The target is a Mor transcription activator domain-containing protein.

Target sequence: MELSDETLQQIREMAAALLPPAEIAILISLPAGERSYFCDICRNHHHSPIYEAYHQGRLQTKFELRKTVIKLAKAGSPAAEPLADKYMKEQIIND

Starting binder: SMTVADLFNALMDAADAKLEEIEARGSKDEGADDDLEALAEAFAGAVEIFEEIEENDGELPENGDDEEAKEELRELAEEIRRI

Backbone model:
């Protein structure tokens, strides 16, 4: 399955909106018979530009949320420390 | 027409605005630590929703309906604004 660079950018934006692959497939107007294959690519085809676009969008939102947590901690909020500790624990656990 | 991402951005904007508001109140504000705590707790709720959506995307969704997540994010944004 080959998609245009414009469609790949739409996939990045929709994944950043946390839309699941099935809804993304509908919004980019994929034929119904191709939607299951698109979802499989998003999950399992690690070398596909579609996989990369989908996961780039997901990571963008994760990155923005973490920036806000760090901003709260930099402001000297004692309440932000549990959030910062949570991210440090996730990093250690996941490598 | 708001997406989940629009609601997360609204939450981040509300948190930034509330933080600036708290800092502007300065050295004579007795409630600043409590308000920062309330802000961090509300934002932690949003982070939990994000992580739940991530987990559901890795497995078959049961209770991870996008409309429920949107409603929860709206409520958290309003909670932050009320601090």
């Amino acid at each position: 399955m080959e998609l245009s660079d414009e469609t790949l950018q739409q996939i990045r934006e929709m994944a950043a909106a946390l839309l699941p692959p099935a809804e993304i497939a509908i919004l980019i107007s994929l034929p119904a018979g191709e939607r299951s294959y698109f979802c499989d690519i998003c999950r399992n085809h690690h070398h596909s530009p579609i996989y990369e676009a989908y996961h780039q969008g997901r990571l963008q939102t994760k990155f923005e949320l973490r920036k806000t947590v760090i901003k709260l901690a930099k402001a000297g909020s004692p309440a932000a420390e549990p959030l910062a500790d949570k991210y440090m624990k996730e990093q250690i656990i996941n490598d | 027409s708001m997406t989940v991402a629009d609601l997360f951005n609204a939450l981040m904007d509300a948190a930034d605005a509330k933080l600036e508001e708290i800092e502007a109140r300065g050295s004579k504000d007795e409630g600043a630590d409590d308000d920062l705590e309330a802000l961090a707790e509300a934002f932690a709720g949003a982070v939990e929703i994000f992580e739940e959506i991530e987990e559901n995307d890795g497995e078959l969704p049961e209770n991870g309906d996008d409309e429920e997540a949107k409603e929860e994010l709206r409520e958290l944004a309003e909670e932050i604004r009320r601090i």

All structures and binding effects here are computed rather than measured, and they may be mistaken.

## Mutant 1

Is there reason to worry that the binder mutations p.Met12Leu + p.Gly31Asp + p.Asp66Glu might wreck binding?

Result: No, predicted binding is about the same, so the starting binder remains the baseline, the best design so far. In the binder's helix 1, Leu12 lies against target Glu64 and Leu65 as methionine does, suggesting that either hydrophobic side chain serves. Binder positions 31 and 66 make no lasting target contact before or after.

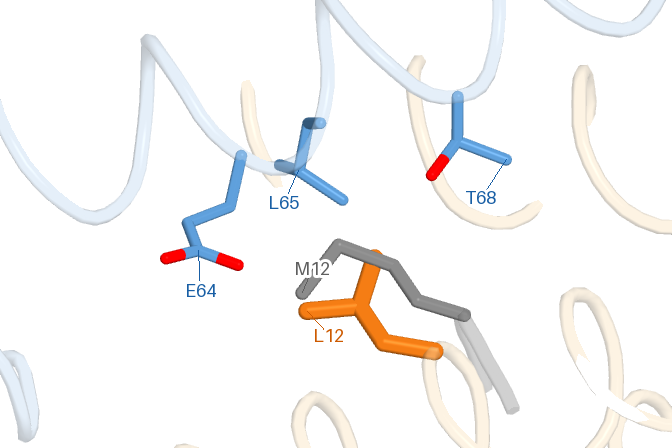
The p.Met12Leu site near target Glu64, Leu65 and Thr68, with the old side chain gray, the new one orange and target residues blue. Dashes in these pictures mark polar contacts in a single prediction; only those that persist from model to model count as bonds in the text.

## Mutant 2

Should p.Phe43Pro + p.Ala44Pro + p.Glu54Leu go into an affinity-maturation round?

Result: No; predicted binding is far worse, and the baseline stays. The mutant cannot be placed reliably on the target. In the baseline's helix 2, Phe43 covers target Leu65, Thr68 and Val69, Ala44 grazes target Leu83, and Glu54 forms a salt bridge with target Arg58. Adjacent prolines probably break this helix, compounding the loss of the ring and the charge.

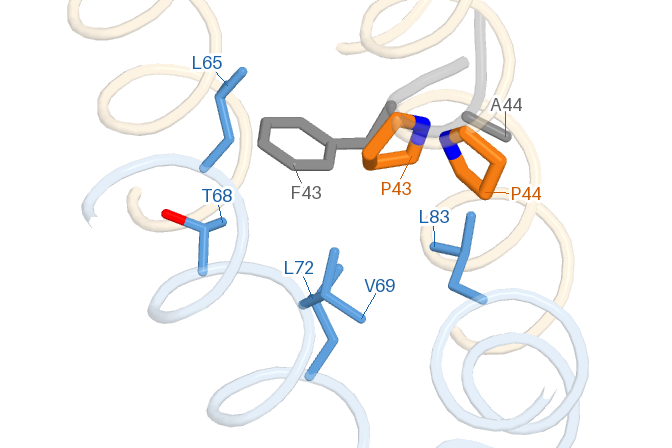
The p.Phe43Pro + p.Ala44Pro sites, overlaid on the baseline's pose, near target Leu65, Thr68, Val69, Leu72 and Leu83.

## Mutant 3

Does p.Ala40Val + p.Val47Trp + p.Ile53Val make the binder stick better?

Result: No, it is predicted to bind far worse and is dropped. Its binding position is uncertain. In the baseline's helix 2, Ala40 skims target Ala79 and Ala80, Val47 skims target Tyr87, and Ile53 rests on target Leu18. Extra bulk at 40 or 47 may crowd the interface, but the effects cannot be separated.

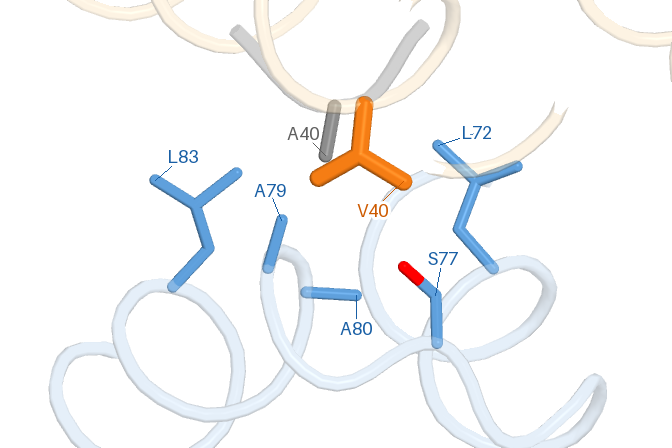
The p.Ala40Val site near target Leu72, Ser77, Ala79, Ala80 and Leu83.

## Mutant 4

Does the p.Phe43Asn mutant still hold onto the target as well as before?

Result: No, its predicted hold is far weaker, and the baseline stands. Binder Phe43 lies across target Leu65, Thr68 and Val69; with asparagine, no dependable complex emerges. This lone mutation isolates the position's importance: a small polar amide probably cannot cover that largely hydrophobic patch.

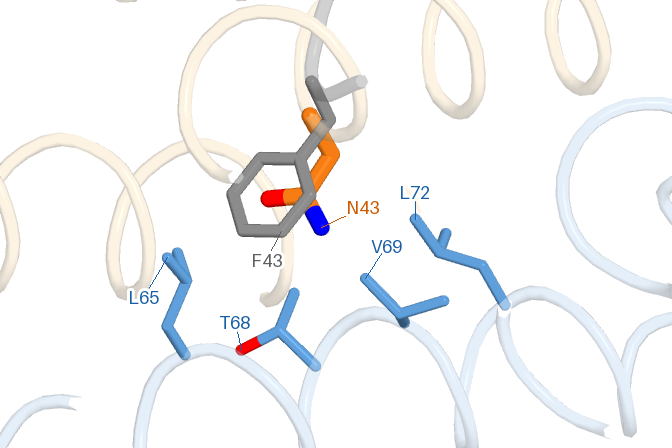
The p.Phe43Asn site near target Leu65, Thr68, Val69 and Leu72.

## Mutant 5

Could p.Glu23Val + p.Val47Asp + p.Asp57Trp boost affinity for the target?

Result: No, predicted binding falls, and the mutations are discarded. The mutant's placement is unclear. The original binder residues make only glancing contacts: Glu23 with target Ala75, Val47 with target Tyr87, and loop residue Asp57 with target Pro20, Pro21, Arg43 and Tyr54. Burying a charge at 47 or crowding the loop could be costly.

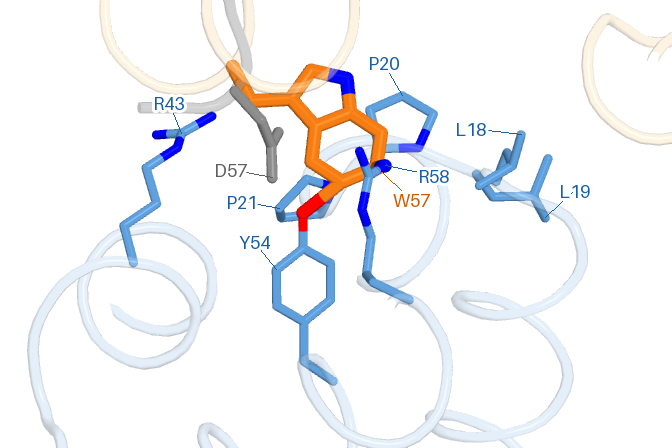
The p.Asp57Trp site near target Pro20, Pro21, Arg43 and Tyr54.

## Mutant 6

Should we worry about binding after p.Asn9Tyr + p.Met12Val?

Result: No, binding is predicted to improve, and this becomes the baseline. Binder Asn9 has no stable partner on the target, whereas Tyr9 hydrogen-bonds to target Thr61 and leans on Glu64. Binder Val12 keeps target Leu65 but gives up Glu64, and binder Asp16 gains a hydrogen bond to target Thr68. Tyrosine's reach and hydroxyl plausibly help, though neither mutation is tested alone.

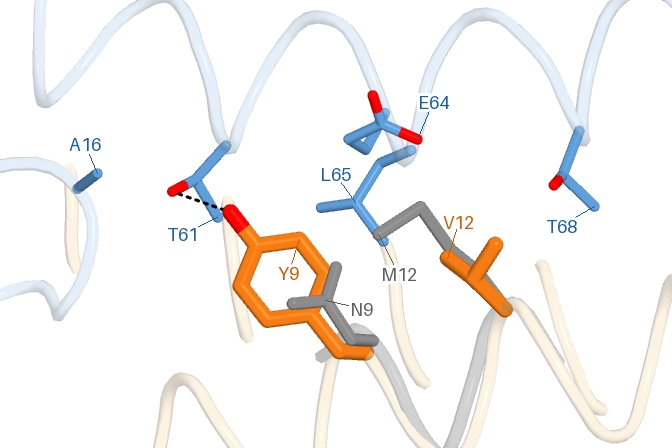
The p.Asn9Tyr + p.Met12Val sites near target Thr61, Glu64, Leu65 and Thr68.

## Mutant 7

Does p.Ala5Gln + p.Val12Leu + p.Val47Glu belong in an affinity-maturation round?

Result: No; it severely undermines predicted binding and is set aside. No trustworthy bound arrangement appears. In the baseline, binder Ala5 nestles against target Ala17 and Leu18, Val12 against target Leu65, and Val47 against target Leu83. Leucine at 12 is tolerated in mutant 1, so larger polar groups at the other two nonpolar contacts are likelier causes.

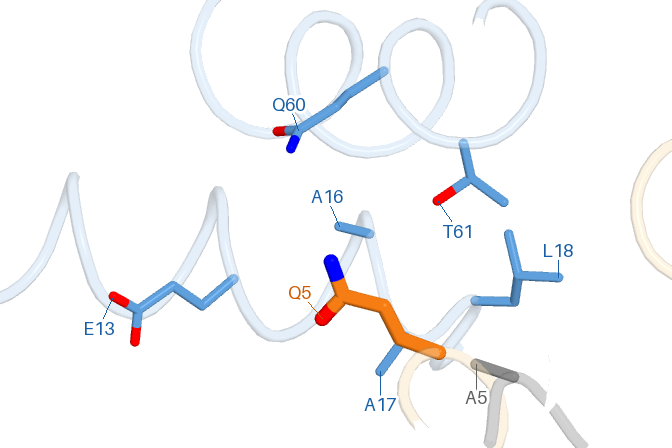
The p.Ala5Gln site near target Ala16, Ala17, Leu18 and Thr61.

## Mutant 8

Does p.Glu41Gly give the binder a better grip?

Result: No, predicted binding stays roughly where it is, and the baseline keeps Glu41. Either residue at this helix 2 position only brushes target Ala79, so the side chain seems to contribute little.

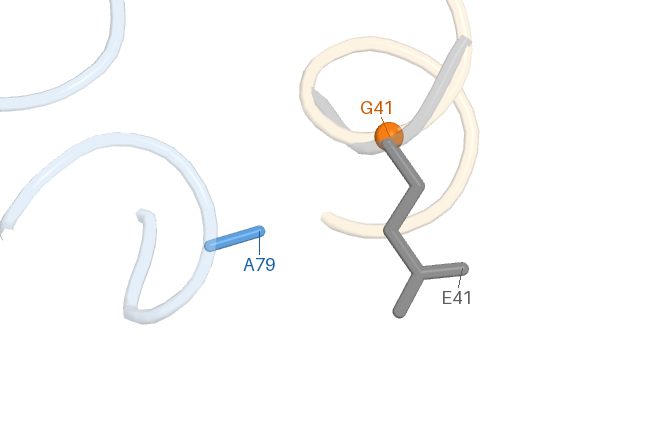
The p.Glu41Gly site near target Ala79.

## Mutant 9

With p.Ala44Ile, does the binder hold on as well as before?

Result: Yes, and it is predicted to hold better, so Ile44 joins the baseline. Alanine at this helix 2 position scarcely reaches target Leu83, while isoleucine settles against both Ala79 and Leu83. The larger hydrophobic group probably fills spare room, outweighing binder Val47's lost packing against that same leucine.

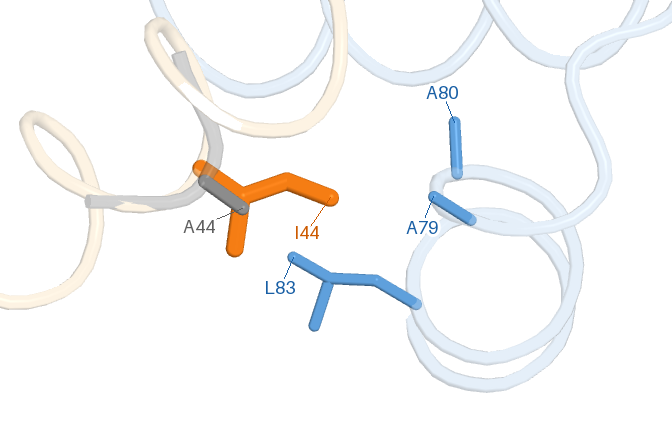
The p.Ala44Ile site near target Ala79, Ala80 and Leu83.

## Mutant 10

Could p.Asp6Glu raise the binder's affinity?

Result: No, binding is expected to stay level, and the baseline is unchanged. The mutation lengthens an acidic side chain in helix 1, and neither version engages the target consistently.

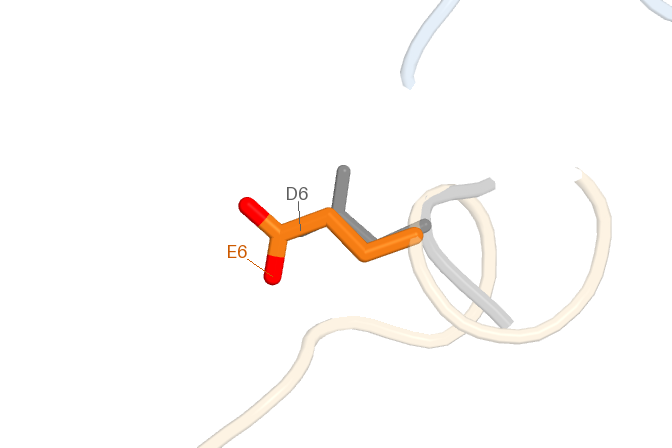
The p.Asp6Glu site, with no target residue close enough to draw.

## Mutant 11

Is p.Leu19Met + p.Glu37Asn a cause for concern about binding?

Result: No, it leaves predicted binding about the same, and it is not adopted. Binder Met19 keeps leucine's packing against target Lys71 and Leu72. Binder Asn37, like glutamate, hydrogen-bonds to target Ser77 and the Ala79 backbone, suggesting that charge is unnecessary there. Contacts from binder Val12, Asp16 and Ile44 to target Leu65, Thr68 and Ala79, respectively, lapse without evident cost.

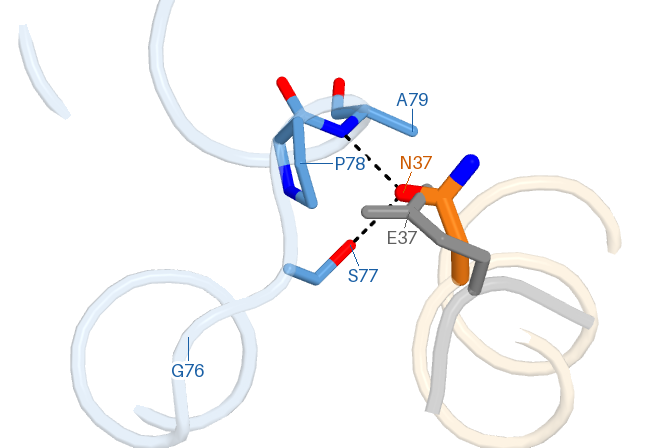
The p.Glu37Asn site near target Gly76, Ser77, Pro78 and Ala79.

## Mutant 12

Should affinity maturation take up p.Tyr9Asp + p.Asp16Trp + p.Glu23Phe?

Result: No; modelled binding is far poorer, and the baseline stays. The mutant has no well-defined position on the target. In helix 1, it removes Tyr9, which engages target Thr61 and Glu64, and Asp16, which hydrogen-bonds to target Thr68 and pairs with Lys71. Binder Asp9 may also repel target Glu64. Binder Glu23 has only a faint contact with target Ala75 to lose.

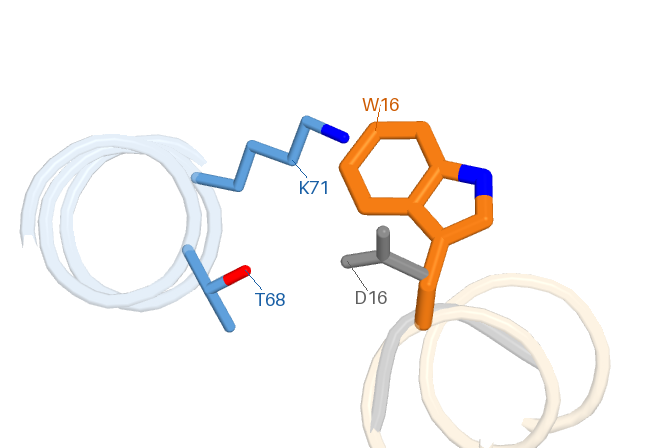
The p.Asp16Trp site, overlaid on the baseline's pose, near target Thr68 and Lys71.

## Mutant 13

Does p.Glu37Asp make the binder stick more tightly?

Result: No, predicted binding hardly moves, so Glu37 stays. The shorter acid preserves the hydrogen bonds to target Ser77 and the Ala79 backbone, while the same contacts elsewhere lapse as in mutant 11. Accepting hydrogen bonds seems to matter more here than length.

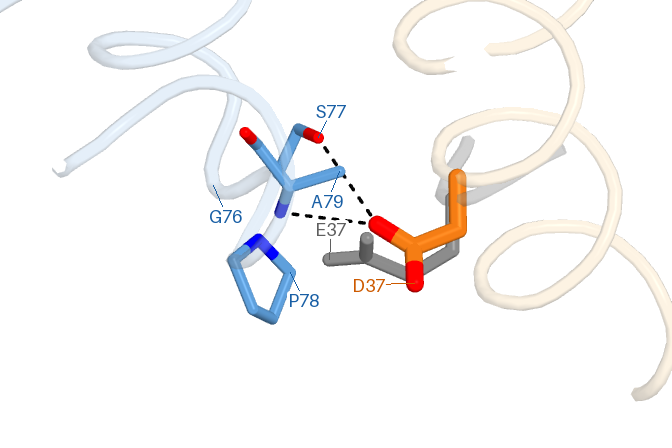
The p.Glu37Asp site near target Gly76, Ser77, Pro78 and Ala79.

## Mutant 14

Does the p.Phe8Leu + p.Glu30Pro + p.Leu76Ile mutant keep its hold on the target?

Result: Yes, and its predicted hold improves, so all three mutations enter the baseline. Binder Phe8 sits against target Leu18 and Leu65, which Leu8 touches only lightly. Binder positions 30, in a loop, and 76, in helix 3, have no persistent target contact either way. Proline might stiffen the loop, but the contacts do not explain the gain.

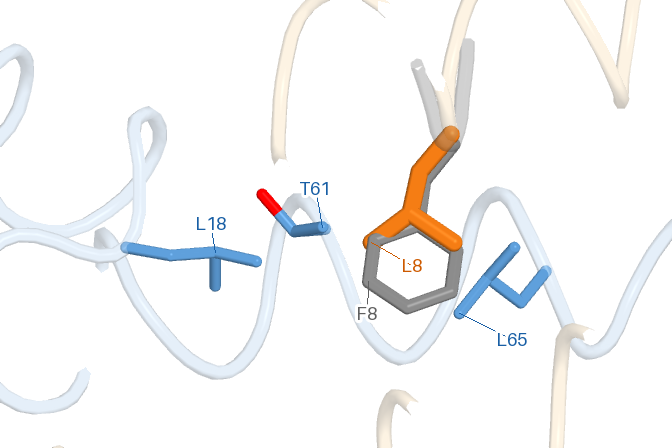
The p.Phe8Leu site near target Leu18, Thr61 and Leu65.

## Mutant 15

Could p.Lys70Leu strengthen binding?

Result: No, computed binding stays level, and the baseline keeps Lys70. Neither residue at this helix 3 position contacts the target steadily. Binder Leu8 gains packing against target Leu65, with no clear benefit.

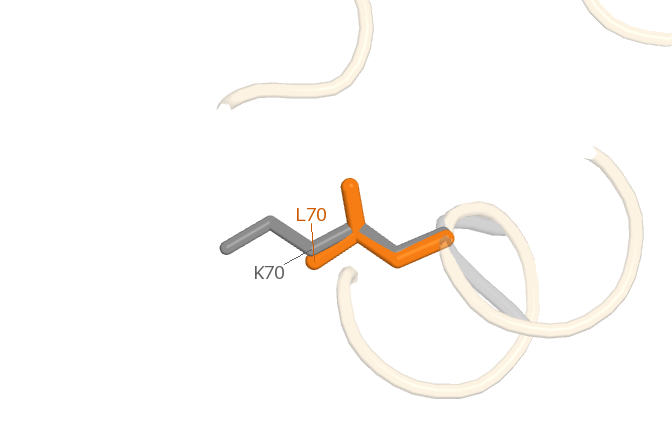
The p.Lys70Leu site, with no target residue near enough to show.

## Mutant 16

Is there reason to worry about p.Asp16Gln + p.Glu37His + p.Gly58Arg?

Result: Yes, binding is predicted to worsen sharply, and the mutant is dropped. Binder Gln16 keeps the hydrogen bond to target Thr68 but, being neutral, loses the salt bridge to Lys71. Binder His37 still rests on target Ala79 but loses the hydrogen bonds to its backbone and to Ser77. Binder Arg58 gives up glycine's light contacts.

Elsewhere, binder Asp57 gains a salt bridge to target Arg58, while binder Val12, Ala40 and Phe50 lose packing against target Leu65, Leu72 and Thr61, respectively. The lost polar bonds plausibly contribute, though no single cause is isolated.

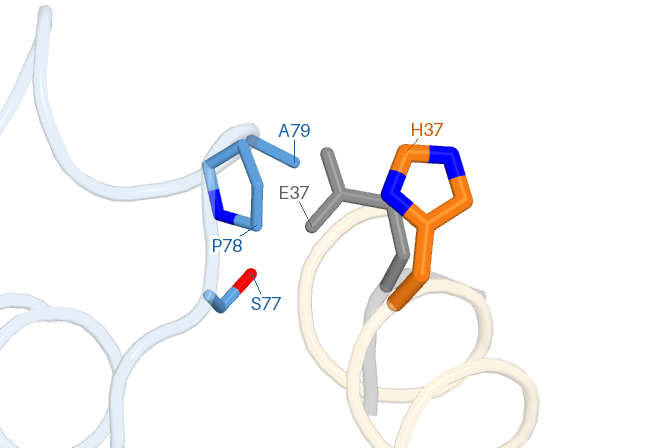
The p.Glu37His site near target Ser77, Pro78 and Ala79.

## Mutant 17

Should p.Ala40Met + p.Glu59Met go forward into affinity maturation?

Result: No; predicted binding is much weaker, and the baseline stands. Binder Met40 meets target Leu72 as alanine does, while loop position 59 trades packing against target Pro20 for a slight touch on Arg43. Binder Val12 and Phe43 lose target Leu65, and binder Asp16 loses its bond to target Thr68. Bulk at 40 may wedge the proteins apart, which would also fit mutant 3.

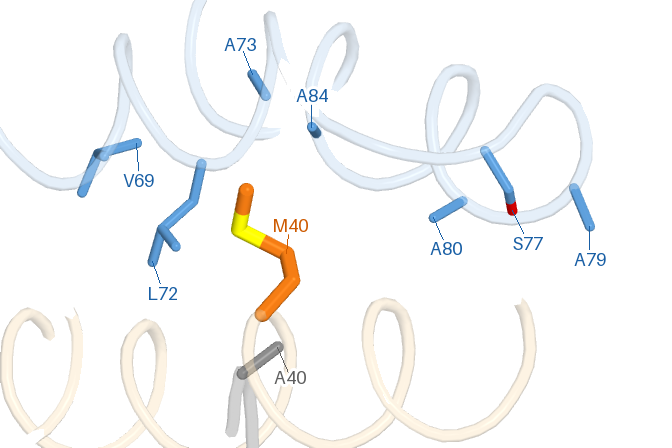
The p.Ala40Met site near target Val69, Leu72, Ala79 and Ala80.

## Mutant 18

Does p.Gly26Ala + p.Asp57Gly + p.Asp66Glu help the binder stick to the target?

Result: Yes, predicted binding improves, and all three mutations are kept. Binder Asp57 packs against target Arg43 and forms a salt bridge with it; Gly57 instead hydrogen-bonds to it through the backbone. Binder positions 26 and 66 remain without stable target contacts. Glycine may relax the loop and alanine may steady helix 1, but the contacts alone do not account for the improvement.

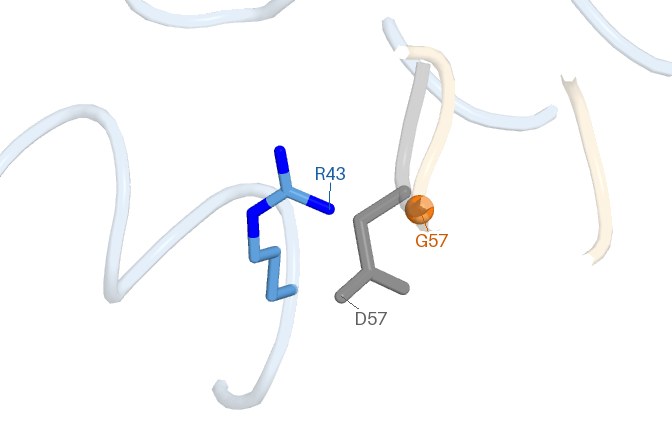
The p.Asp57Gly site near target Arg43.

## What the predictions favor

Mutant 18 is the best design overall, with far better predicted binding than the start and a confidently modelled interface. It carries p.Phe8Leu + p.Asn9Tyr + p.Met12Val + p.Gly26Ala + p.Glu30Pro + p.Ala44Ile + p.Asp57Gly + p.Asp66Glu + p.Leu76Ile.

Final binder: SMTVADLLYALVDAADAKLEEIEARASKDPGADDDLEALAEAFIGAVEIFEEIEENGGELPENGDEEEAKEELREIAEEIRRI

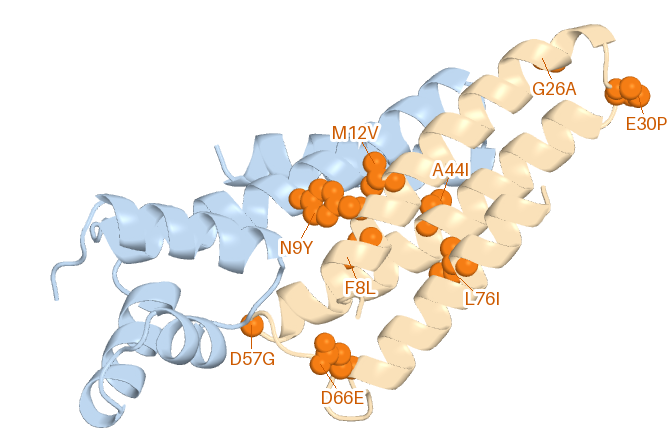
The final complex, with the target pale blue, the binder pale orange and side chains that differ from the start as orange spheres.

The predictions favor a hydrophobic face on binder helix 2. Aromatic Phe43, the best-supported requirement, covers target Leu65, Thr68, Val69 and Leu72. Binder Ile44 outperforms alanine beside target Ala79, Ala80 and Leu83. Binder Leu36, Leu39 and Phe50 extend this face but are never varied. On helix 1, the favored pattern is a small residue at 5, aliphatic side chains at 8, 12 and 19, and Tyr9 reaching target Thr61 and Glu64.

Around this core, the predictions favor an acid at binder position 16 for target Lys71 and Thr68, and glutamate, aspartate or asparagine at 37 for target Ser77 and the Ala79 backbone. Binder Glu54 pairs with target Arg58, while binder Gly57 and Glu59 meet target Arg43 and Pro20, respectively.

The clearest thing to avoid is a small polar replacement for binder Phe43. On the weaker evidence of combined mutations, the predictions also disfavor prolines within helix 2, larger residues at binder positions 5 and 40, an acid or tryptophan at 47, and loss of the polar bonds made by positions 9, 16 and 37.